# Nanobody Substitutions Against a PqqD Family Protein

The target is a PqqD family protein from Candidatus Roizmanbacteria.

Target sequence: MRMKQKKIKINKGFVYQDVEDEMIIFDSENSVLLTFNETAAFIFKKLSKGVDVEKINTTLVKTYDVTEKVARKDINNLIGALLKKKIISE

Starting nanobody, the first parent sequence, numbered sequentially: EVQLVESGGGLVQPGGSLRLSCAASGRTSSSDYMGWFRQAPGKGRELVASIKTGSGTTYYPDSVEGRFTISRDNAKRMVYLQMNSLRAEDTAVYYCAAIIARGFGGSDYYWGQGTQVTVSS

Predicted complex (target, then binder):
């Protein structure tokens, strides 16, 4: 489900690291390194601090000069990927 | 599409050093990563070093930080793992990996066949 209004928490077995303005997450149970580009890393950090999705959307539009539709797609893509990989739970 | 061949494994005494090599063929981009993983008998596979192809930014878990160094020679398409101050618990099969970045948590992996490292008296 949606992570709005809630500080996301990485499930046990995952190790996060910043790599410049990008990030990686190591999934120790499946032995894979998951890579996230600059936009994904930015969104993840805001979600980790509990920033509301609508505020993240607004910030993305201003910071990267993209449309609200593109920003919302990126937020949804990240949340979906994190849920699919079981990095976070609902 | 990426092929990897490890070499340099062997038997070494505790406190010793060993340098692993990984010859890579195929295409990677500046946004991709190379890494070394290891798997000891009865244990899960674990990352021991990674390096971002473009920037050269490295990551090491606490268990090897300060002892292991990953490096690359892009012209020769080689990735190395220098292992110093080796301990019995470093005994494992070591795998080279190419990690193809896909943006939002997606990664495609290519693995070598592995090279055995044994740390014993």
């Amino acid at each position: 489900m949606r992570m709005k209004q809630k500080k996301i928490k990485i499930n046990k077995g995952f190790v996060y690291q910043d790599v410049e303005d990008e990030m990686i997450i190591f999934d120790s149970e499946n032995s894979v390194l998951l890579t996230f580009n600059e936009t994904a890393a930015f969104i993840f950090k805001k979600l980790s601090k509990g920033v509301d999705v609508e505020k993240i959307n607004t910030t993305l539009v201003k910071t990267y000069d993209v449309t609200e539709k593109v920003a919302r797609k990126d937020i949804n893509n990240l949340i979906g990927a994190l849920l699919k990989k079981k990095i976070i739970s609902e | 599409e990426v092929q990897l061949v490890e070499s340099g494994g062997g038997l070494v005494q505790p406190g010793g050093s060993l340098r692993l090599s990984c010859a890579a063929s195929g295409r990677t981009s500046s946004s991709d990563y190379m890494g070394w993983f290891r798997q000891a008998p009865g244990k899960g596979r674990e990352l021991v070093a990674s390096i971002k192809t473009g920037s050269g930014t490295t990551y090491y878990p606490d268990s090897v930080e300060g002892r292991f160094t990953i490096s690359r020679d892009n012209a020769k398409r080689m990735v190395y793992l220098q292992m110093n101050s080796l301990r019995a618990e470093d005994t494992a099969v070591y795998y080279c990996a190419a990690i193809i970045a896909r943006g939002f948590g997606g990664s495609d992996y290519y693995w070598g066949q592995g090279t055995q490292v044994t740390v014993s008296s």

The structures and the verdicts below are all computed by a structure prediction model; no assay has measured any of them.

## Y33I + G106Y + Y109H

Problem: In the parent sequence, CDR1 Tyr33 packs on the target's Val19, Ile24, Leu33 and Thr35. In CDR3, the backbone of Gly106 hydrogen-bonds to target Thr35, while Tyr109 packs on target Leu33 and its side chain bonds to that residue's backbone. What does Y33I + G106Y + Y109H do to the predicted strength of the complex?

Solution: It is predicted to weaken it greatly, so the parent sequence stays. The model finds no reliable placement for the mutant. Two aromatic side chains are altered and a bulky one replaces a glycine, which may be too much at once, but the trial cannot say which substitution matters.

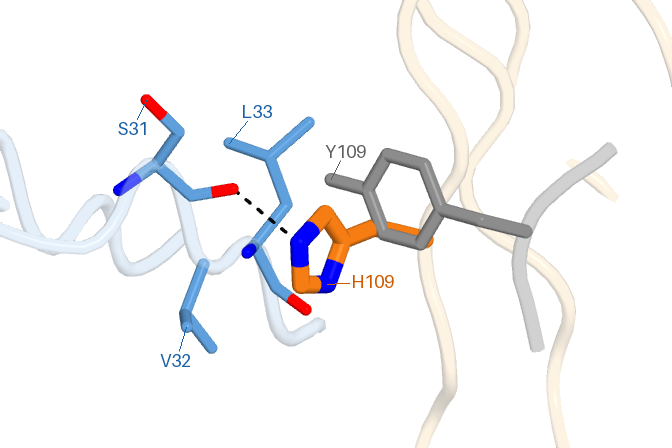
Close-up of Y109H, with the old side chain in gray, the new one in orange and the target's Ser31, Val32 and Leu33 in blue. In every panel, a dashed line is a polar contact in that particular model; the text follows the consensus of the predictions, so the two can differ.

## G103A + F104Q + S107A

Problem: All three residues lie in CDR3. Gly103 pairs backbone to backbone with target Asn37. Phe104 packs on the target's Asn37, Ala40, Asp74, Asn77 and Leu78. Ser107 hydrogen-bonds to Thr35 and to the backbone of Leu33 and Thr35, all on the target. Would you expect G103A + F104Q + S107A to loosen this binder's predicted hold on the target?

Solution: Yes, the predicted hold loosens severely, and the parent sequence is kept. No dependable pose emerges. Swapping a large nonpolar ring for a polar amide, and a serine for an alanine that cannot make side-chain hydrogen bonds, plausibly costs contacts, though the effects are not separated.

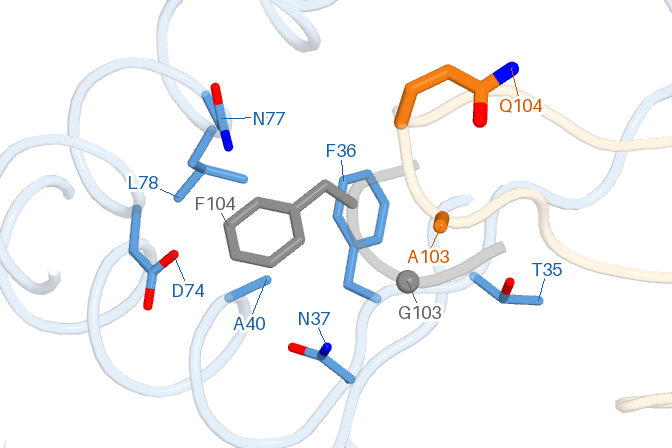
Close-up of F104Q and G103A, laid onto the earlier design's pose, with the target's Thr35, Phe36, Asn37, Ala40, Asp74, Asn77 and Leu78.

## Y59N

Problem: Tyr59, in CDR2, packs on target Gln17. Claim: the Y59N mutant is predicted to be a better binder than the parent sequence. Agree or disagree?

Solution: Disagree; it is predicted to bind far worse, and the parent sequence stands. The modelled interface is no longer trustworthy, so no new contacts can be read. Asparagine is smaller and lacks the ring, which may leave Gln17 poorly covered in this parent sequence.

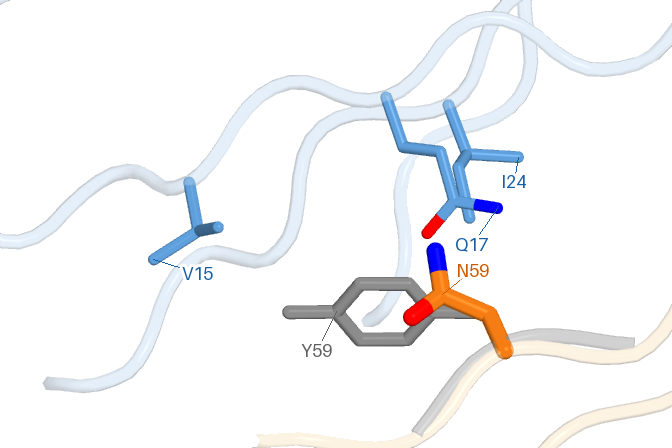
Close-up of Y59N, laid onto the earlier design's pose, with the target's Val15, Gln17 and Ile24.

## T57D + Y59D + G103I

Problem: CDR2 Thr57 packs on target Val19 and hydrogen-bonds to target Glu20. Its neighbor Tyr59 packs on target Gln17, and CDR3 Gly103 pairs with the backbone of target Asn37. Would T57D + Y59D + G103I strengthen how the binder is predicted to grip the target?

Solution: No, the predicted grip weakens drastically, so nothing is carried forward. The model gives no pose worth trusting. One likely contributor is charge: Asp57 would place a negative group near the target's own acidic Glu20. The other two substitutions may matter as much.

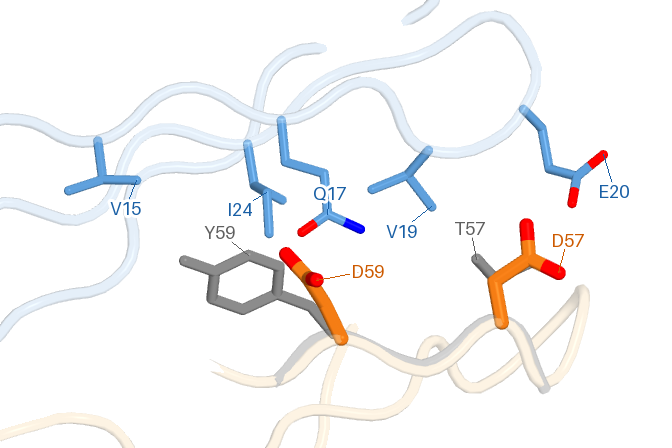
Close-up of Y59D and T57D, laid onto the earlier design's pose, with the target's Val15, Gln17, Val19, Glu20 and Ile24.

## T57N

Problem: Thr57 is now changed alone. It packs on target Val19 and hydrogen-bonds to target Glu20. What does T57N do to the predicted strength of the complex?

Solution: It is predicted to weaken it greatly, and the parent sequence remains. The placement becomes unreliable. Asparagine is also polar, uncharged and able to hydrogen-bond, so the contacts do not explain so large a drop.

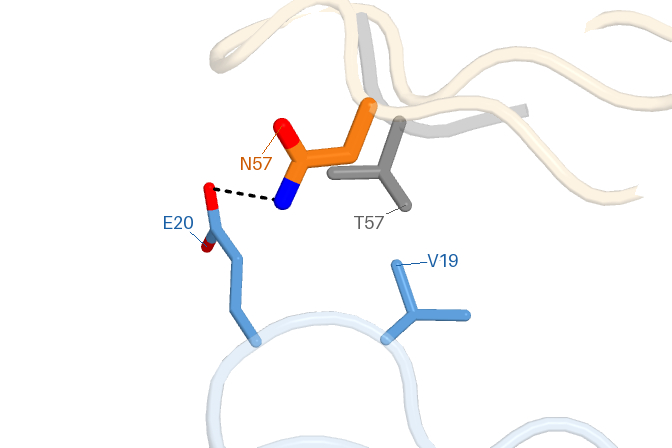
Close-up of T57N with the target's Val19 and Glu20.

## I99V + R102P + G106K

Problem: These are CDR3 positions. Ile99 only grazes target Leu33 and Thr35, Arg102 only grazes Thr35, and the backbone of Gly106 hydrogen-bonds to Thr35. Would you expect I99V + R102P + G106K to loosen the predicted hold on the target?

Solution: Yes, it loosens by a large margin in the prediction, and the parent sequence is unchanged. No settled pose results. I99V is a mild change, so the rigid proline or the long, charged lysine seems a likelier source of trouble, but neither is tested alone.

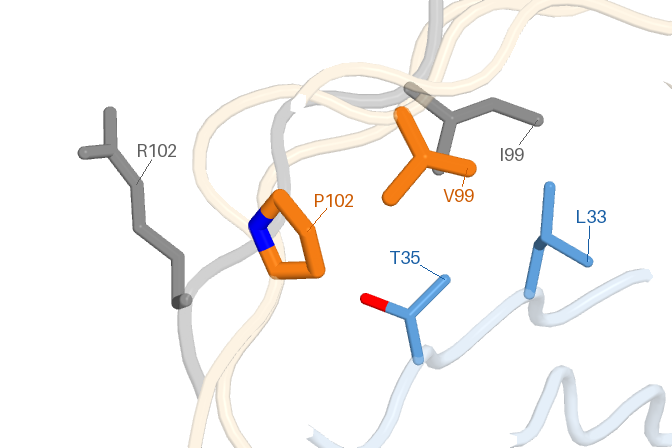
Close-up of I99V and R102P with the target's Leu33 and Thr35.

## Y33I

Problem: CDR1 Tyr33 packs on the target's Val19, Ile24, Leu33 and Thr35. Claim: the Y33I mutant is predicted to bind better than the parent sequence. Agree or disagree?

Solution: Disagree; the prediction is far worse, and the parent sequence holds. The model cannot place the mutant with confidence. Isoleucine is nonpolar but smaller than tyrosine, so in this parent sequence it may not span the same four residues.

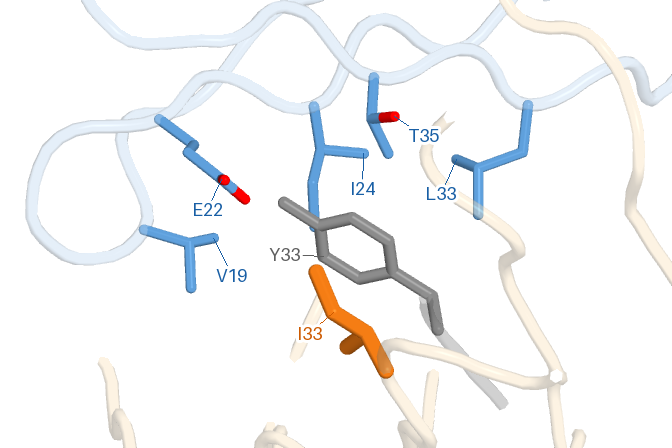
Close-up of Y33I with the target's Val19, Glu22, Ile24, Leu33 and Thr35.

## S50L + Y59N + G105A

Problem: CDR2 Ser50 comes only marginally near target Ile24 and Leu33. Tyr59 packs on target Gln17, and CDR3 Gly105 pairs backbone to backbone with target Thr35. Would S50L + Y59N + G105A strengthen the predicted grip on the target?

Solution: Yes, it is predicted to bind better, and this mutant becomes the new parent sequence. Leu50 packs on target Ile24, Asn59 keeps Gln17 and its side chain bonds to the backbone of target Asp18, and Ala105 packs on target Phe36. Added nonpolar contact may help. Credit belongs to the set: Y59N alone fared far worse in the earlier parent sequence.

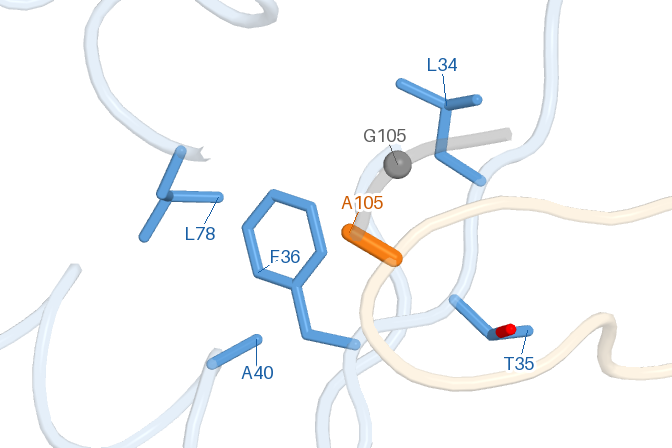
Close-up of G105A with the target's Leu34, Thr35, Phe36, Ala40 and Leu78.

## Y33I in the new parent sequence

Problem: Tyr33 now packs on the target's Val19, Ile24 and Thr35 and hydrogen-bonds to target Glu22. What does Y33I do to the predicted strength of the complex here?

Solution: Nothing notable is predicted, so the parent sequence stays. Ile33 keeps only Ile24, while the binder's Leu50 gains contact with target Val19. That nonpolar gain may offset the loss, suggesting that tolerance at position 33 depends on its neighbors.

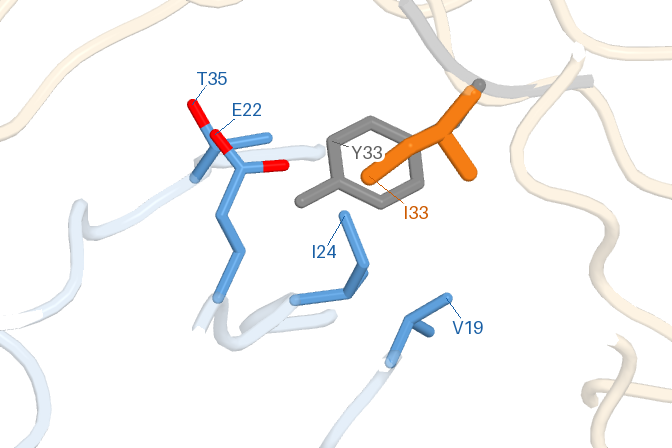
Close-up of Y33I with the target's Val19, Glu22, Ile24 and Thr35.

## S107L

Problem: CDR3 Ser107 uses its side chain to hydrogen-bond to the backbone of target Leu33, and it packs on target Leu34 and Thr35. Would you expect S107L to loosen the predicted hold?

Solution: Yes, the predicted hold becomes far weaker, and the parent sequence is retained. Leu107 packs on target Leu34 and Lys85, but the hydrogen bond to Leu33 is gone. A leucine side chain cannot make one, which is a plausible reason for the loss.

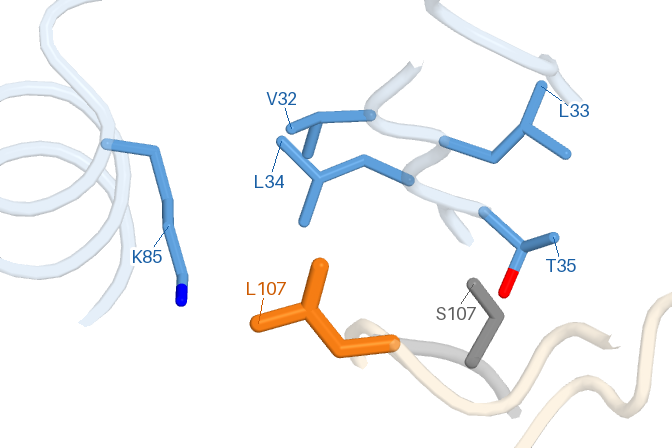
Close-up of S107L with the target's Val32, Leu33, Leu34, Thr35 and Lys85.

## T57N in the new parent sequence

Problem: CDR2 Thr57 now both packs on and hydrogen-bonds to target Glu20. Claim: the T57N mutant is predicted to be a better binder than the parent sequence. Agree or disagree?

Solution: Disagree; it is predicted to be about equal, and the parent sequence does not change. Asn57 makes the same two contacts with Glu20. Both side chains are polar and uncharged, which probably makes them interchangeable here, unlike in the starting nanobody.

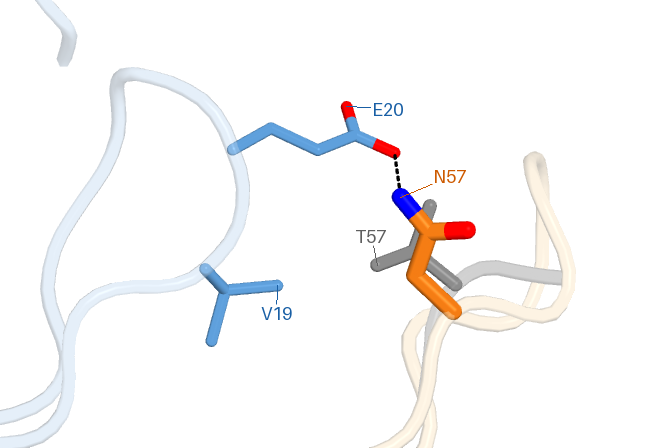
Close-up of T57N with the target's Val19 and Glu20.

## S55L + N59G + A105G

Problem: CDR2 Ser55 hydrogen-bonds to target Glu20. Asn59 packs on target Gln17 and bonds to the backbone of Asp18, and CDR3 Ala105 packs on target Phe36. Would S55L + N59G + A105G strengthen the predicted grip?

Solution: No, the grip is predicted to weaken severely, and the parent sequence stands. The pose is lost. Each new residue lacks the old side chain's means of contact, either a polar group or a methyl, so the losses may add up; none can be blamed singly.

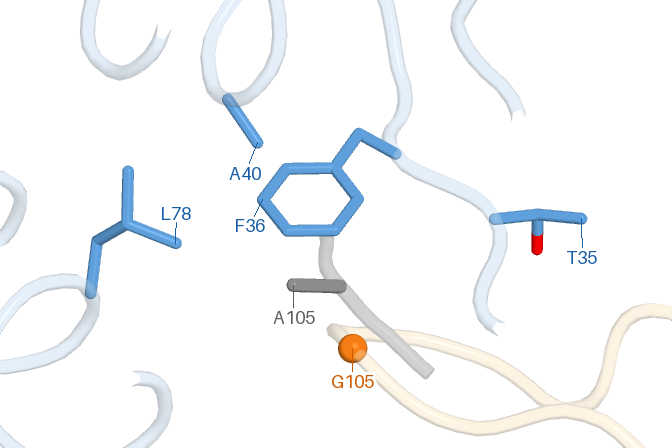
Close-up of A105G with the target's Thr35, Phe36, Ala40 and Leu78.

## F104M

Problem: CDR3 Phe104 pairs through its backbone with target Asn37 and packs on the target's Thr39, Ala40, Ile43, Asp74 and Leu78. What does F104M do to the predicted strength of the complex?

Solution: It is predicted to strengthen it, and this mutant becomes the parent sequence. Met104 keeps the backbone pairing and packs on Thr39, Ala40 and Asp74, but not Ile43 or Leu78. Elsewhere, the binder's Thr57 gains target Val19. Contacts alone do not clearly explain the gain; methionine's flexible, nonpolar chain may simply fit better.

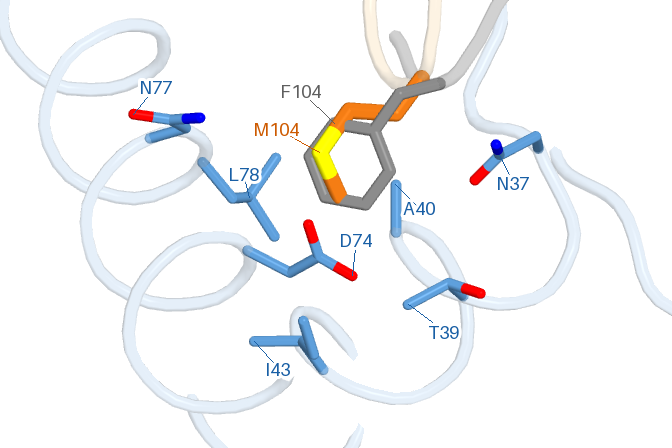
Close-up of F104M with the target's Asn37, Thr39, Ala40, Ile43, Asp74, Asn77 and Leu78.

## L50Y

Problem: CDR2 Leu50 packs on target Ile24. Would you expect L50Y to loosen the predicted hold on the target?

Solution: Yes, it is predicted to bind worse, though without the collapse seen in other mutants, and the parent sequence stays. Tyr50 reaches target Gln17, Val19 and Ile24 and bonds to the backbone of Asp18. Yet the binder's Thr57 loses its packing on Val19 and Glu20, and Ile99 loses Ile24. The larger side chain may be crowding its neighbors.

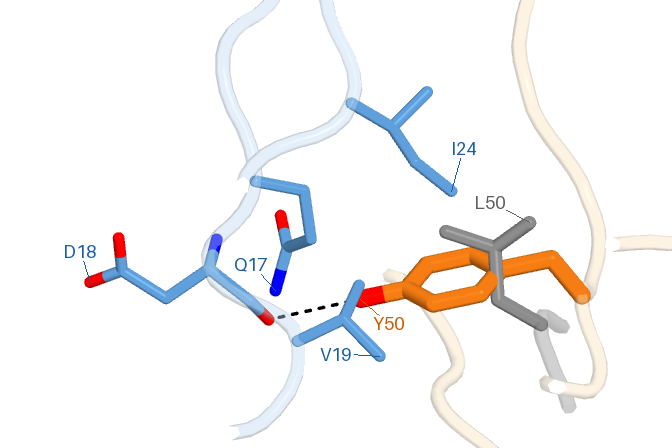
Close-up of L50Y with the target's Gln17, Asp18, Val19 and Ile24.

## I99S + S107V + Y109V

Problem: In CDR3, Ile99 packs on target Ile24 and Leu33. Ser107 bonds to the backbone of Leu33 and packs on Leu34, and Tyr109 packs on target Val32 and Leu33. Claim: I99S + S107V + Y109V is predicted to beat the parent sequence. Agree or disagree?

Solution: Disagree; the prediction is far worse, and the parent sequence is kept. No credible pose remains. Polarity is reversed at two positions, with serine facing nonpolar residues and valine unable to replace a hydrogen bond, a likely but unseparated cause.

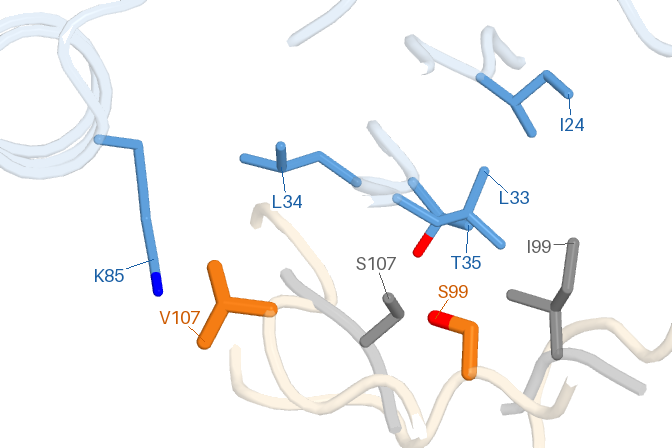
Close-up of S107V and I99S with the target's Ile24, Leu33, Leu34, Thr35 and Lys85.

## A97Y + M104E + Y109F

Problem: CDR3 Ala97 hardly meets target Leu33. Met104 pairs with the backbone of target Asn37 and packs on Thr39, Ala40 and Asp74, while Tyr109 packs on target Val32 and Leu33. Would A97Y + M104E + Y109F strengthen the predicted grip?

Solution: No, it is predicted to weaken drastically, leaving the parent sequence in place. The model offers no firm pose. Glu104 would bring negative charge near the target's acidic Asp74, a plausible problem, though the other substitutions could contribute.

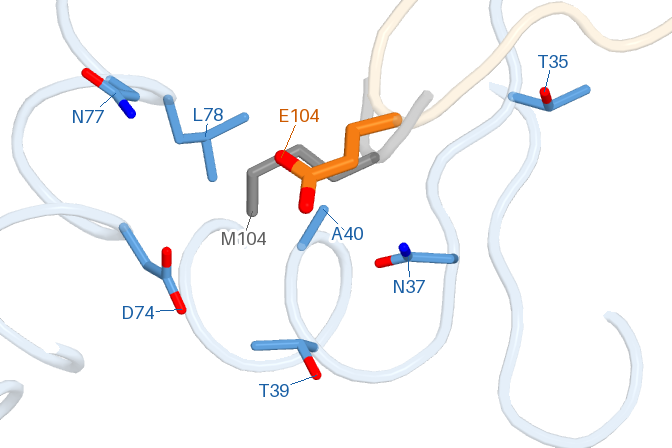
Close-up of M104E with the target's Thr35, Asn37, Thr39, Ala40, Asp74, Asn77 and Leu78.

## N59Y + M104F + Y109F

Problem: CDR2 Asn59 packs on target Gln17 and bonds to the backbone of Asp18. In CDR3, Met104 holds target Asn37, Thr39, Ala40 and Asp74, and Tyr109 packs on Val32 and Leu33. What does N59Y + M104F + Y109F do to the predicted strength of the complex?

Solution: It is predicted to weaken it greatly, so the parent sequence remains. The binder shifts on the target: Phe104 now packs on Phe36, Leu78 and Ala81, Tyr59 keeps only Gln17, and Phe109 spreads over Phe26, Ser31, Val32 and Leu33. The new nonpolar contacts evidently do not compensate in the model, perhaps because polar ones such as the Asp18 bond are lost.

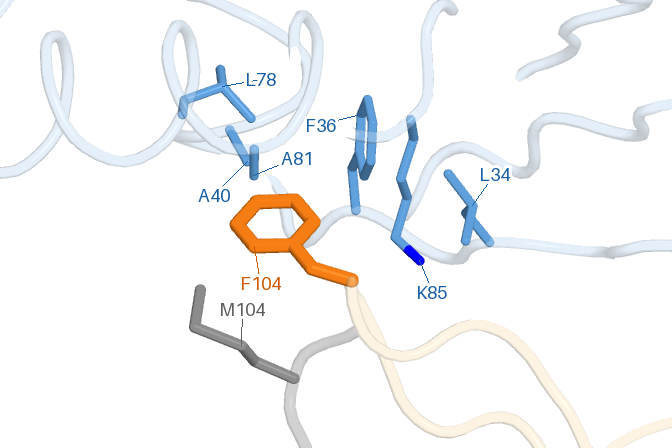
Close-up of M104F, with the old binder laid onto the new pose and the target's Leu34, Phe36, Ala40, Leu78, Ala81 and Lys85.

## T57G + S107K + Y109T

Problem: CDR2 Thr57 packs on target Val19 and Glu20 and hydrogen-bonds to Glu20. CDR3 Ser107 bonds to the backbone of target Leu33 and packs on Leu34, and Tyr109 packs on Val32 and Leu33. Would you expect T57G + S107K + Y109T to loosen the predicted hold?

Solution: Yes, it loosens profoundly in the prediction, and the parent sequence stays. The pose cannot be trusted. Glycine has no side chain to reach Glu20, and threonine is far smaller than tyrosine, so lost contact is a reasonable but shared explanation.

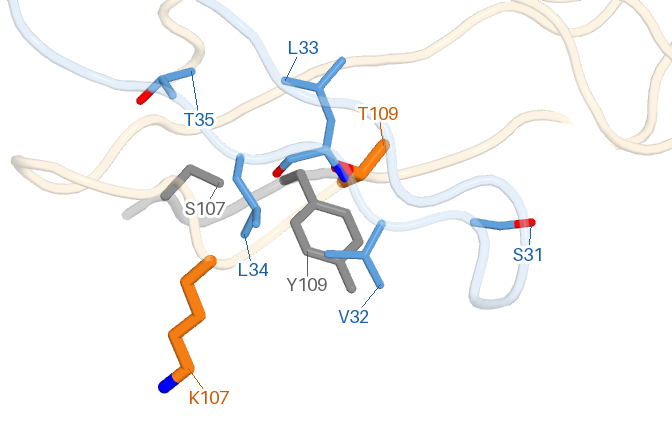
Close-up of S107K and Y109T with the target's Ser31, Val32, Leu33, Leu34 and Thr35.

## G106S

Problem: CDR3 Gly106 makes two hydrogen bonds to target Thr35 through its own backbone, one to the backbone and one to the side chain. Claim: the G106S mutant is predicted to be a better binder than the parent sequence. Agree or disagree?

Solution: Disagree; it is predicted to be about equal, and the parent sequence is unchanged. Ser106 preserves both bonds. Serine is small, which probably lets the backbone stay where it was.

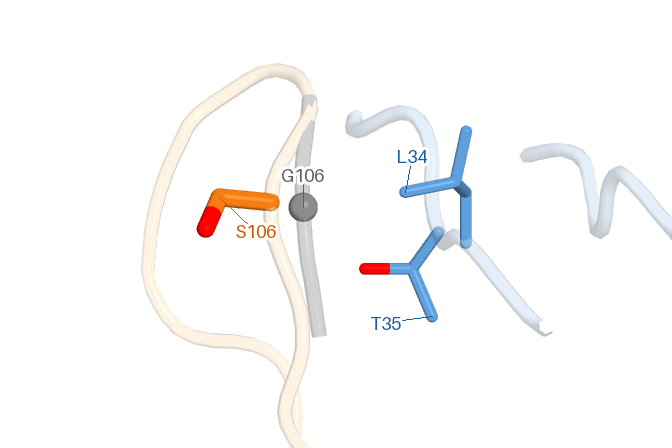
Close-up of G106S with the target's Leu34 and Thr35.

## The overall best

The best design is the starting nanobody with S50L + Y59N + F104M + G105A. It is predicted to bind far better than the start, with moderate confidence in the modelled interface.

Final sequence: EVQLVESGGGLVQPGGSLRLSCAASGRTSSSDYMGWFRQAPGKGRELVALIKTGSGTTNYPDSVEGRFTISRDNAKRMVYLQMNSLRAEDTAVYYCAAIIARGMAGSDYYWGQGTQVTVSS

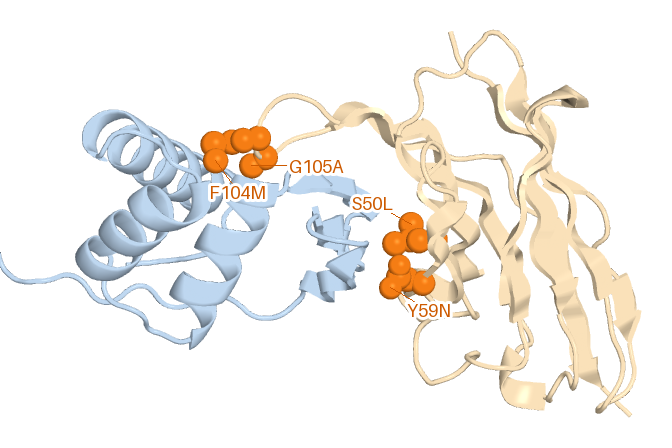
The whole final complex, with the target in pale blue, the binder in pale orange and the side chains that differ from the start as orange spheres.

## What this target wants from a binder

The predictions favor a binder that covers the target's nonpolar strand residues while answering its polar edge. At position 50, a medium-sized nonpolar leucine suits target Ile24, and tyrosine does worse. At 104, methionine is preferred to phenylalanine; glutamine and glutamate appear only in failed combinations, so avoiding polar or acidic groups there is sensible but unproven. Ile99 and Tyr109 also serve the nonpolar surface, and every mutant that changes either fares far worse, always alongside other substitutions.

Near target Glu20 and Glu22, the final model uses Lys52, which no mutant tests, in salt bridges, with Ser55 and Thr57 hydrogen-bonding to Glu20. Position 57 wants an uncharged polar side chain: threonine works, and asparagine matches it only in the improved parent sequence. Aspartate is best avoided, with the doubt that it was never tried alone. Asn59 bonds to the backbone of target Asp18, but it helps only in company.

In CDR3, Ser107 deserves protection, since leucine alone is highly damaging. Position 106 accepts serine as well as glycine, while tyrosine and lysine appear only in failed sets. Gly103 is best left alone on similar, unseparated evidence, and alanine at 105 belongs to a successful set. Tyr33 can become isoleucine without predicted loss only in the improved parent sequence, a reminder to retest a substitution when its surroundings change.